# Questions at a Basic Surface: Designing a Binder for a Ribonuclease P Protein

How does a small protein hold on to a surface built to attract RNA? The target is the protein component of ribonuclease P from Euzebyales, perhaps one domain of it; the enzyme trims precursor tRNAs. The chosen site mixes arginines and lysines with small greasy patches. Positive groups call for negative partners, greasy ones for nonpolar partners, and the two kinds lie close together, so each binder position poses its own question.

The binder is a helical miniprotein of 87 residues. Structures and outcomes alike are computed, not measured: a model's interface score judges each substitution, and real binding remains unknown. "The parent" means the best design so far, beginning with the starting design.

Target sequence: MLPSRLHRSSDIRAVLTGRNVVHGGDVVVHATGRARRAGGAGTGTGRDATRVAVVAGRKVGGAVQRNRAKRRLRAALAGGTLPPGLDVVVVARRGVLTADFTSLRTELAGLVRRAASRIPIAS

Starting binder sequence: NKKYRKDLIILLNKAKKYLENPNSENPEERPDPYDLLKAAVKLRDKIDIDEEILDILTELLPDEDSEEFEEKMKKFYRLMIKLVLGQ

Structure prediction before any mutation:
């Protein structure tokens, strides 16, 4: 149930340099639509799968706290259904460490849906 | 705006302090790569920040504890200080 991972630095940079950001109390969500340049007709290989990168910087705490924040966010994302066709970067804020897990999952799902609603459908 | 330039200068002065004492136990002494990336993106048209510099910033987002990552971070801080502060 884990979403596909966003690994390439150039892909992550493209998400973060865009203007589509939604702020929550515990996380910041950046998102962009993926299939921009492909004459690729989505040949049924999973190109529609949303890819996610999770980021936790030193504002969250030390290495233990950062790893815990990443684990909490990945678990929260695994429990839900993400809109398809996105590249998403989730940036942890300090509150991720103490937030109620059910609340965190609800918050993340809402932020991703809001970010998705801002992406143009056709161009 | 002048606000984003102030923010970037503040972050780079933190980077200079970090370079003076890189073995600090206080993780808040160096700038968060995410904050640097945000400032750099907003100023890229006004300063000479190319896509390679932005890619390096993105690679620093995981903030790993390895020696290899630390050297990459220090090299990057020196480049940004030279580019933005003229040093």
């Amino acid at each position: 149930m884990l979403p596909s991972r966003l690994h390439r630095s150039s892909d992550i940079r493209a998400v973060l340099t865009g203007r589509n950001v939604v702020h929550g109390g515990d996380v910041v969500v950046h998102a962009t639509g993926r299939a921009r340049r492909a004459g690729g007709a989505g040949t049924g290989t999973g190109r529609d799968a949303t890819r996610v990168a999770v980021v936790a910087g030193r504002k969250v705490g030390g290495a233990v706290q950062r790893n815990r924040a990443k684990r909490r966010l990945r678990a929260a994302l695994a429990g839900g259904t993400l809109p398809p066709g996105l590249d998403v970067v989730v940036v942890a804020r300090r509150g991720v460490l103490t937030a109620d897990f059910t609340s965190l999952r609800t918050e993340l799902a809402g932020l991703v849906r809001r970010a998705a609603s801002r992406i143009p459908i056709a161009s | 705006n002048k606000k984003y330039r102030k923010d970037l200068i503040i972050l780079l002065n933190k980077a200079k302090k970090y370079l003076e004492n890189p073995n600090s136990e206080n993780p808040e002494e160096r700038p968060d790569p995410y904050d640097l990336l945000k400032a750099a993106v907003k100023l890229r048209d006004k300063i000479d920040i190319d896509e390679e510099i932005l890619d390096i910033l993105t690679e620093l987002l995981p903030d790993e504890d390895s020696e290899e990552f630390e050297e990459k971070m220090k090299k990057f801080y020196r480049l940004m200080i030279k580019l933005v502060l003229g040093q």

1. Binder P27 sits in a loop and only grazes the target's R58. What happens if P27E puts a negative charge there? The variant scores level with the parent, which stays in place. E27 does pack against R58 and form a salt bridge with it, and the binder's R44 gains a hydrogen bond to the backbone of target T17. The contacts don't explain why these additions bring no predicted benefit.

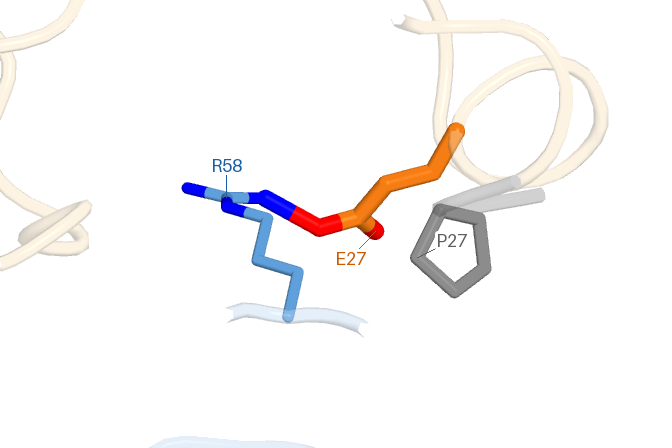
P27E near target R58, with the old side chain gray, the new one orange and the target blue; the old binder is laid onto the new pose. Dashes in these pictures mark polar contacts in a single prediction; the discussion ignores those that don't recur across predictions.

2. On helix 2, binder D35 forms a salt bridge with target K59; on helix 3, binder L61 packs against target V55. How does the pair D35N + L61H fare? It is predicted to bind far worse, and the parent stays. The model settles on no reliable placement for either new side chain. The pair removes a charge and a greasy contact together, so neither loss can be blamed alone.

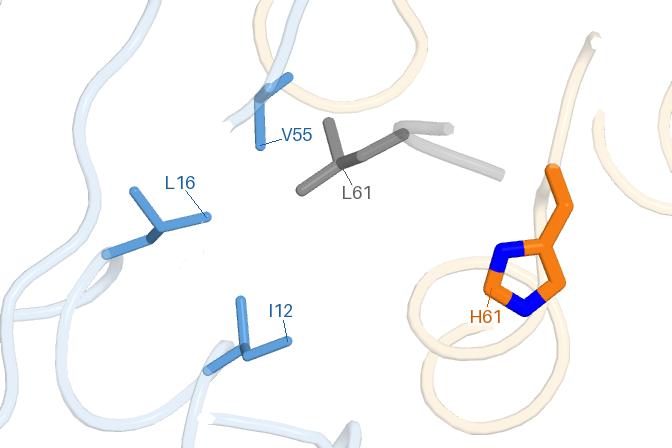
L61H near target I12, L16 and V55, with the variant laid onto the earlier design's pose.

3. Binder K38, on helix 2, has no lasting contact with the target. Does K38M change that? The predicted effect is positive, and M38 is carried forward. The new side chain packs against target L16 and H30, probably because an uncharged, flexible chain suits this patch better than a lysine does. Nearby, binder D45 gains a salt bridge with target R19 and R44 a hydrogen bond to the backbone of T17, while E51 loses its packing on R13.

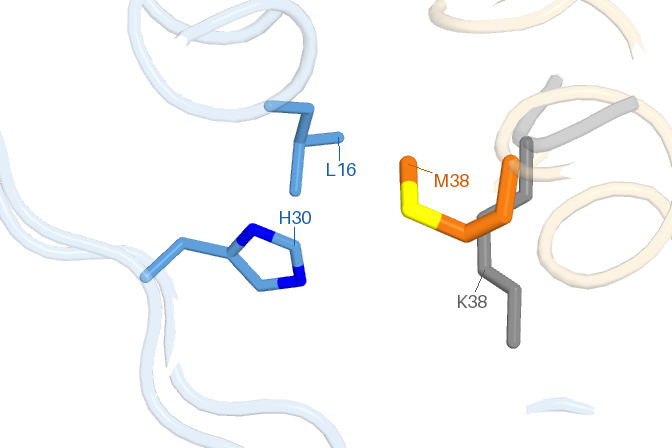
K38M near target L16 and H30.

4. Near the end of helix 3, binder P62 makes only slight contact with target A56 and K70. What does P62I do? It is predicted to stabilize the complex by a large margin and becomes part of the parent. I62 packs against target S9 and I12, and its larger nonpolar surface is a likely source of the gain. The binder's E64 also takes over from D63 the salt bridge with target R58.

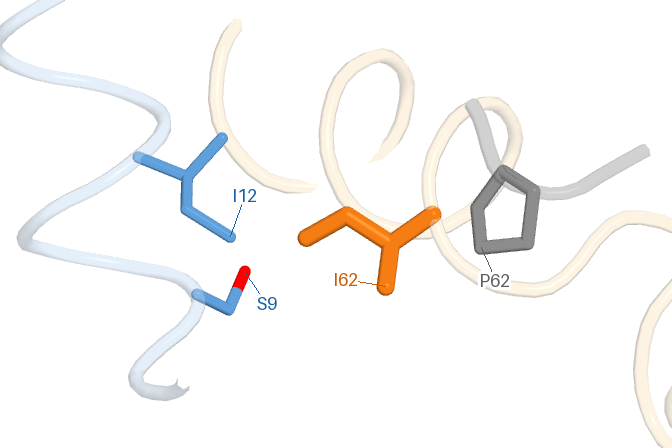
P62I near target S9 and I12.

5. Just beyond that helix, binder D65 forms a salt bridge with target R66. Can the loop take D65P? This variant scores far below the parent and is dropped. P65 has no lasting contact with the target, and binder E64 loses its packing and salt bridge with R58. Proline carries no charge to offer an arginine, which probably accounts for part of the loss.

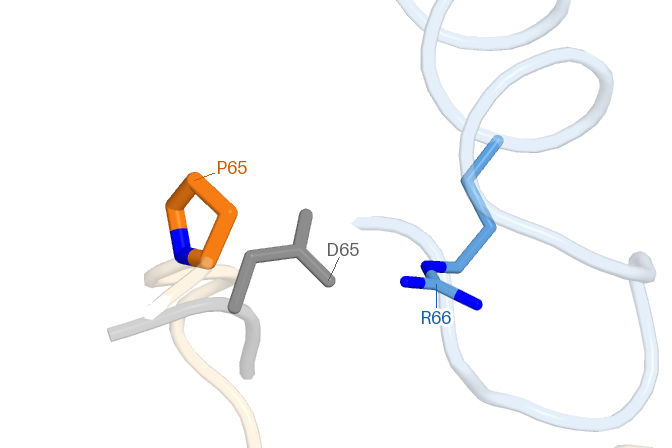
D65P near target R66.

6. Binder R30, in a loop, packs against target R58 even though both are positive. Does it matter if R30K keeps the charge but changes the side chain? The model sees essentially no difference, and the parent is kept. K30 has no steady contact with the target, and binder E64 no longer packs on R58. Contact between two like charges may have been worth little in the first place.

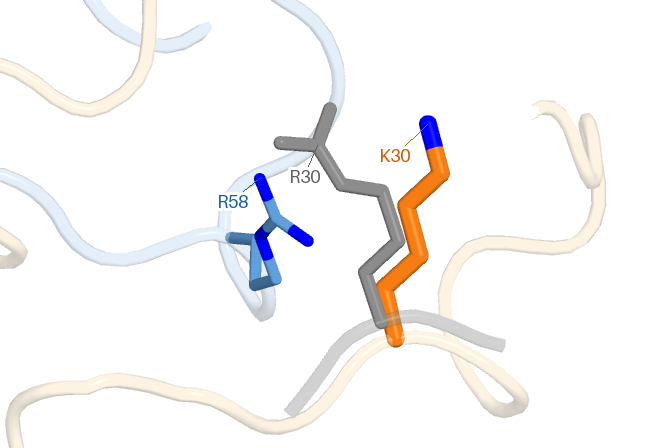
R30K near target R58.

7. Binder E51, on helix 3, forms a salt bridge with target R13. Will E51D, with the same charge on a shorter side chain, do as well? The two designs come out about even, so the parent remains. D51 keeps the salt bridge with R13, which suggests that charge matters more here than the small difference in length.

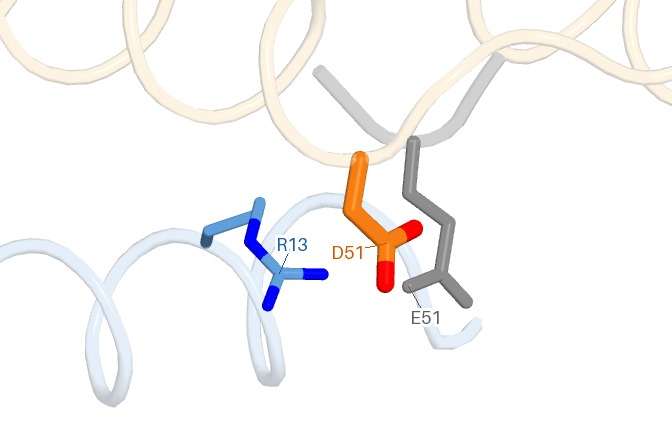
E51D near target R13.

8. Binder D32, in a loop, packs against target G57 and K59; D55, on helix 3, packs against R13 and forms a salt bridge with it. What follows from D32E + D55N? The predicted effect is close to neutral, and neither substitution is carried forward. E32 keeps its packing and adds hydrogen bonds to the backbone of target R58 and K59. N55 still packs on R13 but, being uncharged, has no salt bridge. Whether a gain offsets a loss can't be told from the pair.

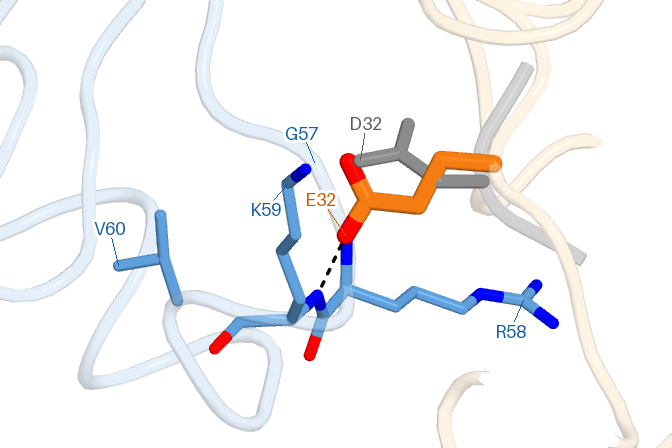
D32E near target G57, R58, K59 and V60.

9. The binder's D45 now pairs with target R19, and its L61 still packs against V55. How does D45M + L61D compare, with one charge removed and another introduced? It is predicted to destabilize the complex strongly, so the parent stands. Neither new side chain gets a dependable placement. Both changes go against the character of their target neighbors, but the pair doesn't show which costs more.

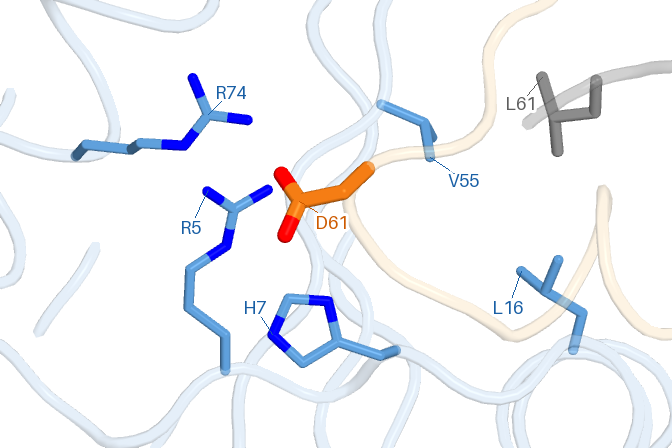
L61D near target R5, H7, L16, V55 and R74, with the variant laid onto the earlier design's pose.

10. Can a large aromatic ring replace the leucine at 61? R30E + L61Y tests this while also reversing the charge at 30, where R30 packs on target R58 and L61 on V55. The combination scores far below the parent and is not kept. Y61 reaches both L16 and V55, but E30 finds no steady contact, and binder L37 and M38 lose their packing on L16. The bulkier ring may crowd those neighbors, though the pairing leaves this open.

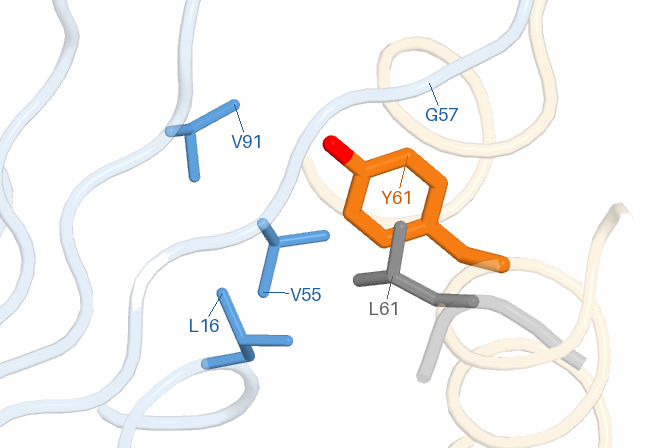
L61Y near target L16, V55, G57 and V91.

11. Binder D45 is now changed by itself. With D45L, what becomes of a position whose contact is a salt bridge with target R19? The variant is predicted to bind far worse, and D45 stays. L45 only brushes R19, and binder D32 loses its packing on G57. Leucine can't answer the arginine's positive charge, the simplest reading of the drop.

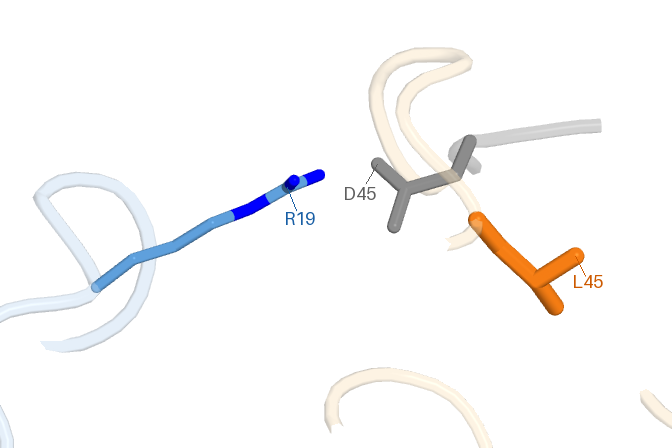
D45L near target R19.

12. What does L61E, made alone, say about the helix 3 leucine that packs on target V55? Its predicted effect is strongly negative, and the parent is unchanged. The model gives E61 no trustworthy position. With no second substitution to share the blame, the result suggests that a charged side chain suits this greasy spot poorly.

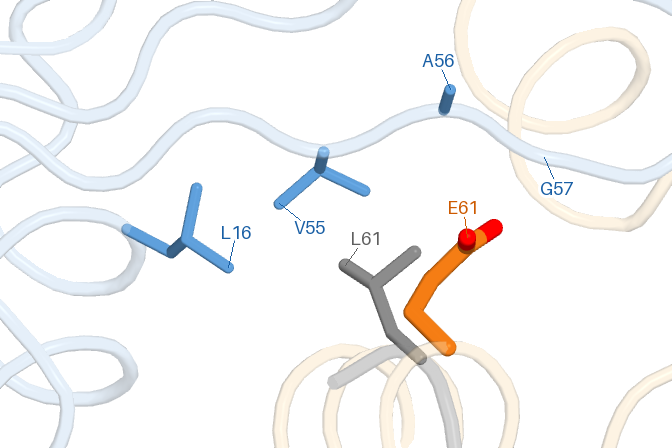
L61E near target L16, V55, A56 and G57.

13. Binder E59, on helix 3, lightly touches target S9. E64, in the following loop, packs against G57 and R58, forms a salt bridge with R58 and makes a hydrogen bond to it through its own backbone. What if both turn greasy, as E59L + E64L? The double variant is predicted to bind better and becomes the parent. L59 still only skims S9, while L64 packs on G57, R58 and R66. That wider nonpolar contact may outweigh the lost salt bridge, but the two substitutions aren't separated.

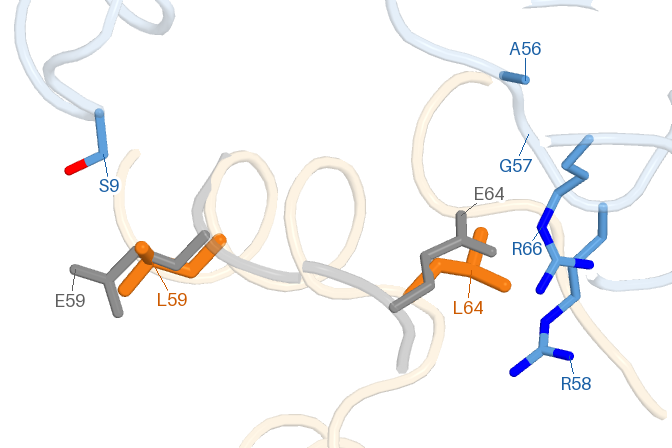
E64L and E59L near target S9, A56, G57, R58 and R66.

14. On helix 3, binder D55 packs on and forms a salt bridge with target R13, and T58 packs on R13 too. Do larger nonpolar side chains, D55I + T58L, improve the fit? The variant falls far below the parent, which is retained. I55 keeps only packing on R13. L58 reaches S9, I12 and R13, yet binder I62 loses its own packing on S9 and I12. L58 may be displacing a neighbor that already fits, though D55I may share the blame.

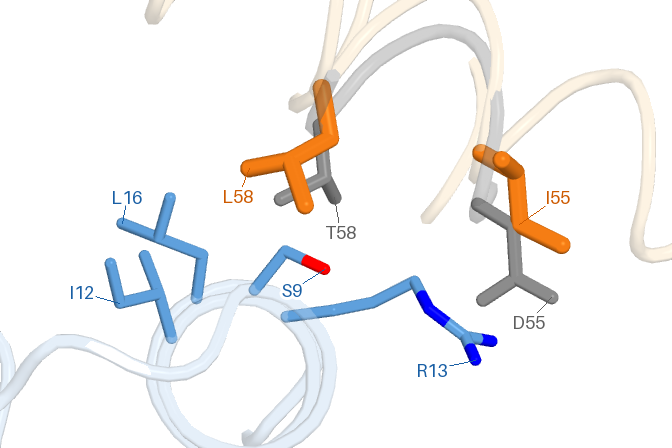
T58L and D55I near target S9, I12, R13 and L16.

15. Binder L54, on helix 3, packs against target T17. Is L54M, one greasy side chain for another, a safe exchange? The complex is predicted to be much less stable, and L54 remains. M54 makes only marginal contact with R13 and T17. New salt bridges, D35 with R93 and D65 with K70, don't make up for it, and binder D32 loses its contacts with G57 and the backbone of K59. Similar polarity isn't enough here; side-chain shape probably matters.

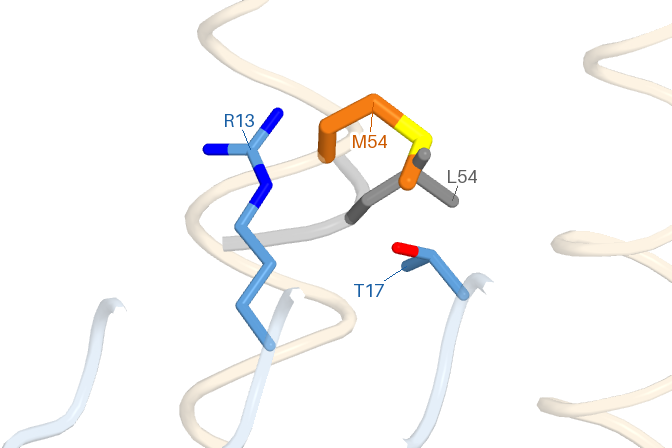
L54M near target R13 and T17.

16. Binder V41, on helix 2, packs on target T17, and T58 packs on R13. How does V41L + T58F, which enlarges both, turn out? It is predicted to bind worse, and the parent holds. L41 still packs on T17, and F58 spreads over S9, I12, R13 and L16. Meanwhile I62 loses S9, L37 loses L16 and D55 loses its packing on R13. Bulk at 58 may again push neighbors aside, but V41L can't be excluded.

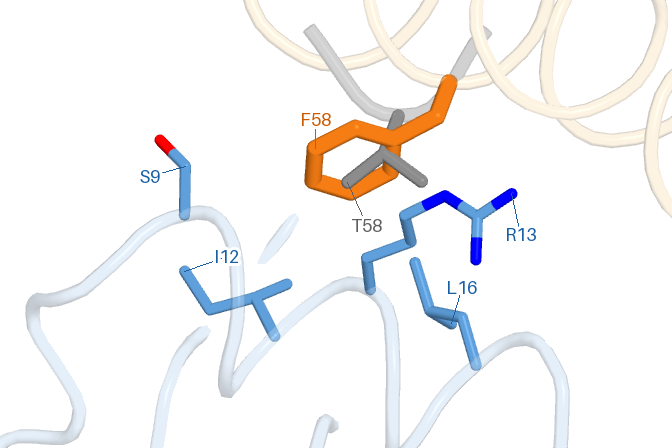
T58F near target S9, I12, R13 and L16.

17. Binder Y34, on helix 2, packs against target H30 and V91 and hydrogen-bonds to H30. Can the smaller Y34V take its place? The predicted effect is negative and large, so Y34 stays. V34 barely meets V91, and valine has neither an aromatic ring nor a polar group to offer H30. Binder L61 gains packing on L16, while D32 loses K59.

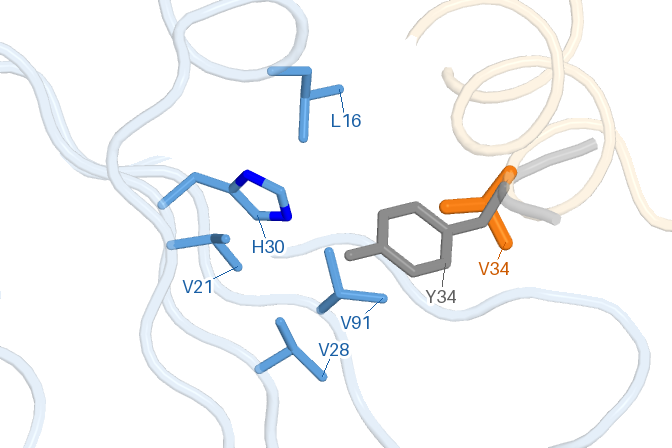
Y34V near target L16, V21, V28, H30 and V91.

18. Binder M38 packs on target L16 and H30, and L64 on G57, R58 and R66. What if both become acidic, as M38E + L64E? The variant scores below the parent and is set aside. E38 only grazes H23, and E64 has no lasting contact. Giving up two nonpolar contacts probably hurts, though the share of each is unknown.

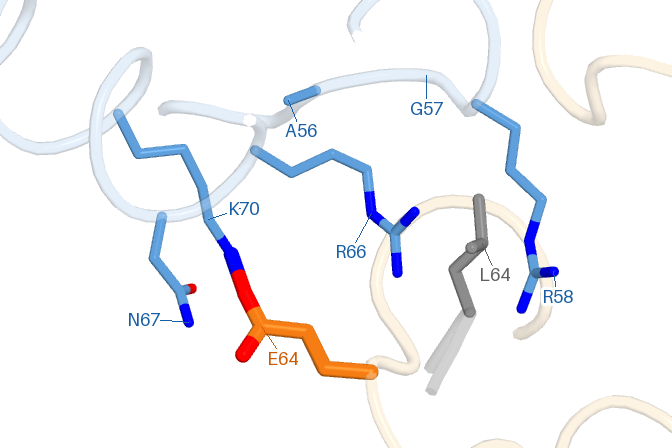
L64E near target A56, G57, R58, R66, N67 and K70.

19. In a loop, binder P31 makes a hydrogen bond through its backbone to target R58; on helix 2, L37 packs on L16. What does P31F + L37K do to these contacts? It is predicted to bind far worse, and the parent is kept. F31 hardly contacts R58 and the backbone bond is gone. K37 still packs on L16 and adds a hydrogen bond to T17. Bringing positive charge to a basic surface may be unfavorable, but P31F could also be responsible.

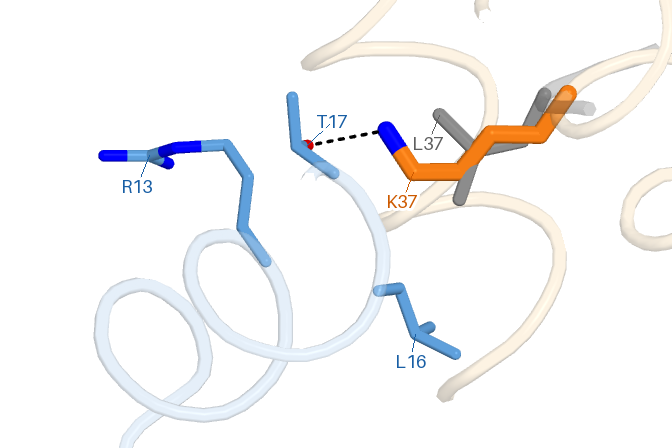
L37K near target R13, L16 and T17.

The best design overall is therefore the parent set in round 13. It differs from the starting design by K38M, P62I, E59L and E64L, and is predicted to bind far better.

Final binder sequence: NKKYRKDLIILLNKAKKYLENPNSENPEERPDPYDLLMAAVKLRDKIDIDEEILDILTLLLIDLDSEEFEEKMKKFYRLMIKLVLGQ

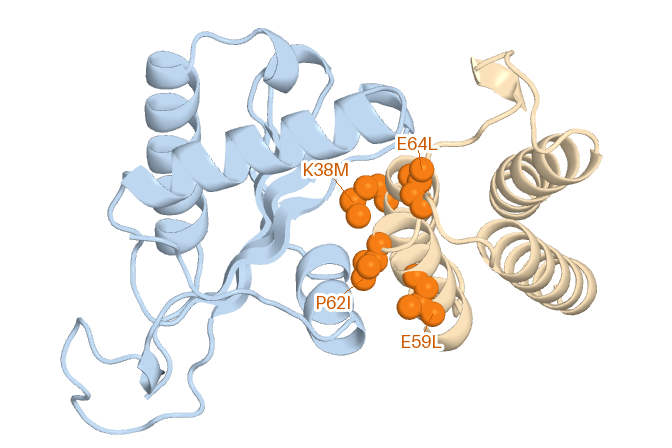
The whole final complex, with the target pale blue, the binder pale orange and the side chains that differ from the start shown as orange spheres.

What does this target want from a binder? The predictions favor a greasy core edged with negative charge. In the core, L61 faces V55 and L54 faces T17; single substitutions at either are costly, even leucine to methionine at 54. M38 against L16 and H30, and I62 against S9 and I12, each help when introduced alone. Y34 should stay aromatic and able to hydrogen-bond, to serve H30 and V91.

Around that core, the predictions favor acids at 45 and 65, facing R19 and R66. At 51, either acid serves R13. Yet an added salt bridge isn't automatically a gain, as P27E shows, and leucines at 59 and 64 help as a pair despite removing acids. Position 30 tolerates lysine in place of arginine.

The predictions advise against a charge at 61 and against losing the acid at 45 or 65. They also caution against bulk at 58 and acids at 38 and 64, though those substitutions were tried only in combination, so these warnings are less certain.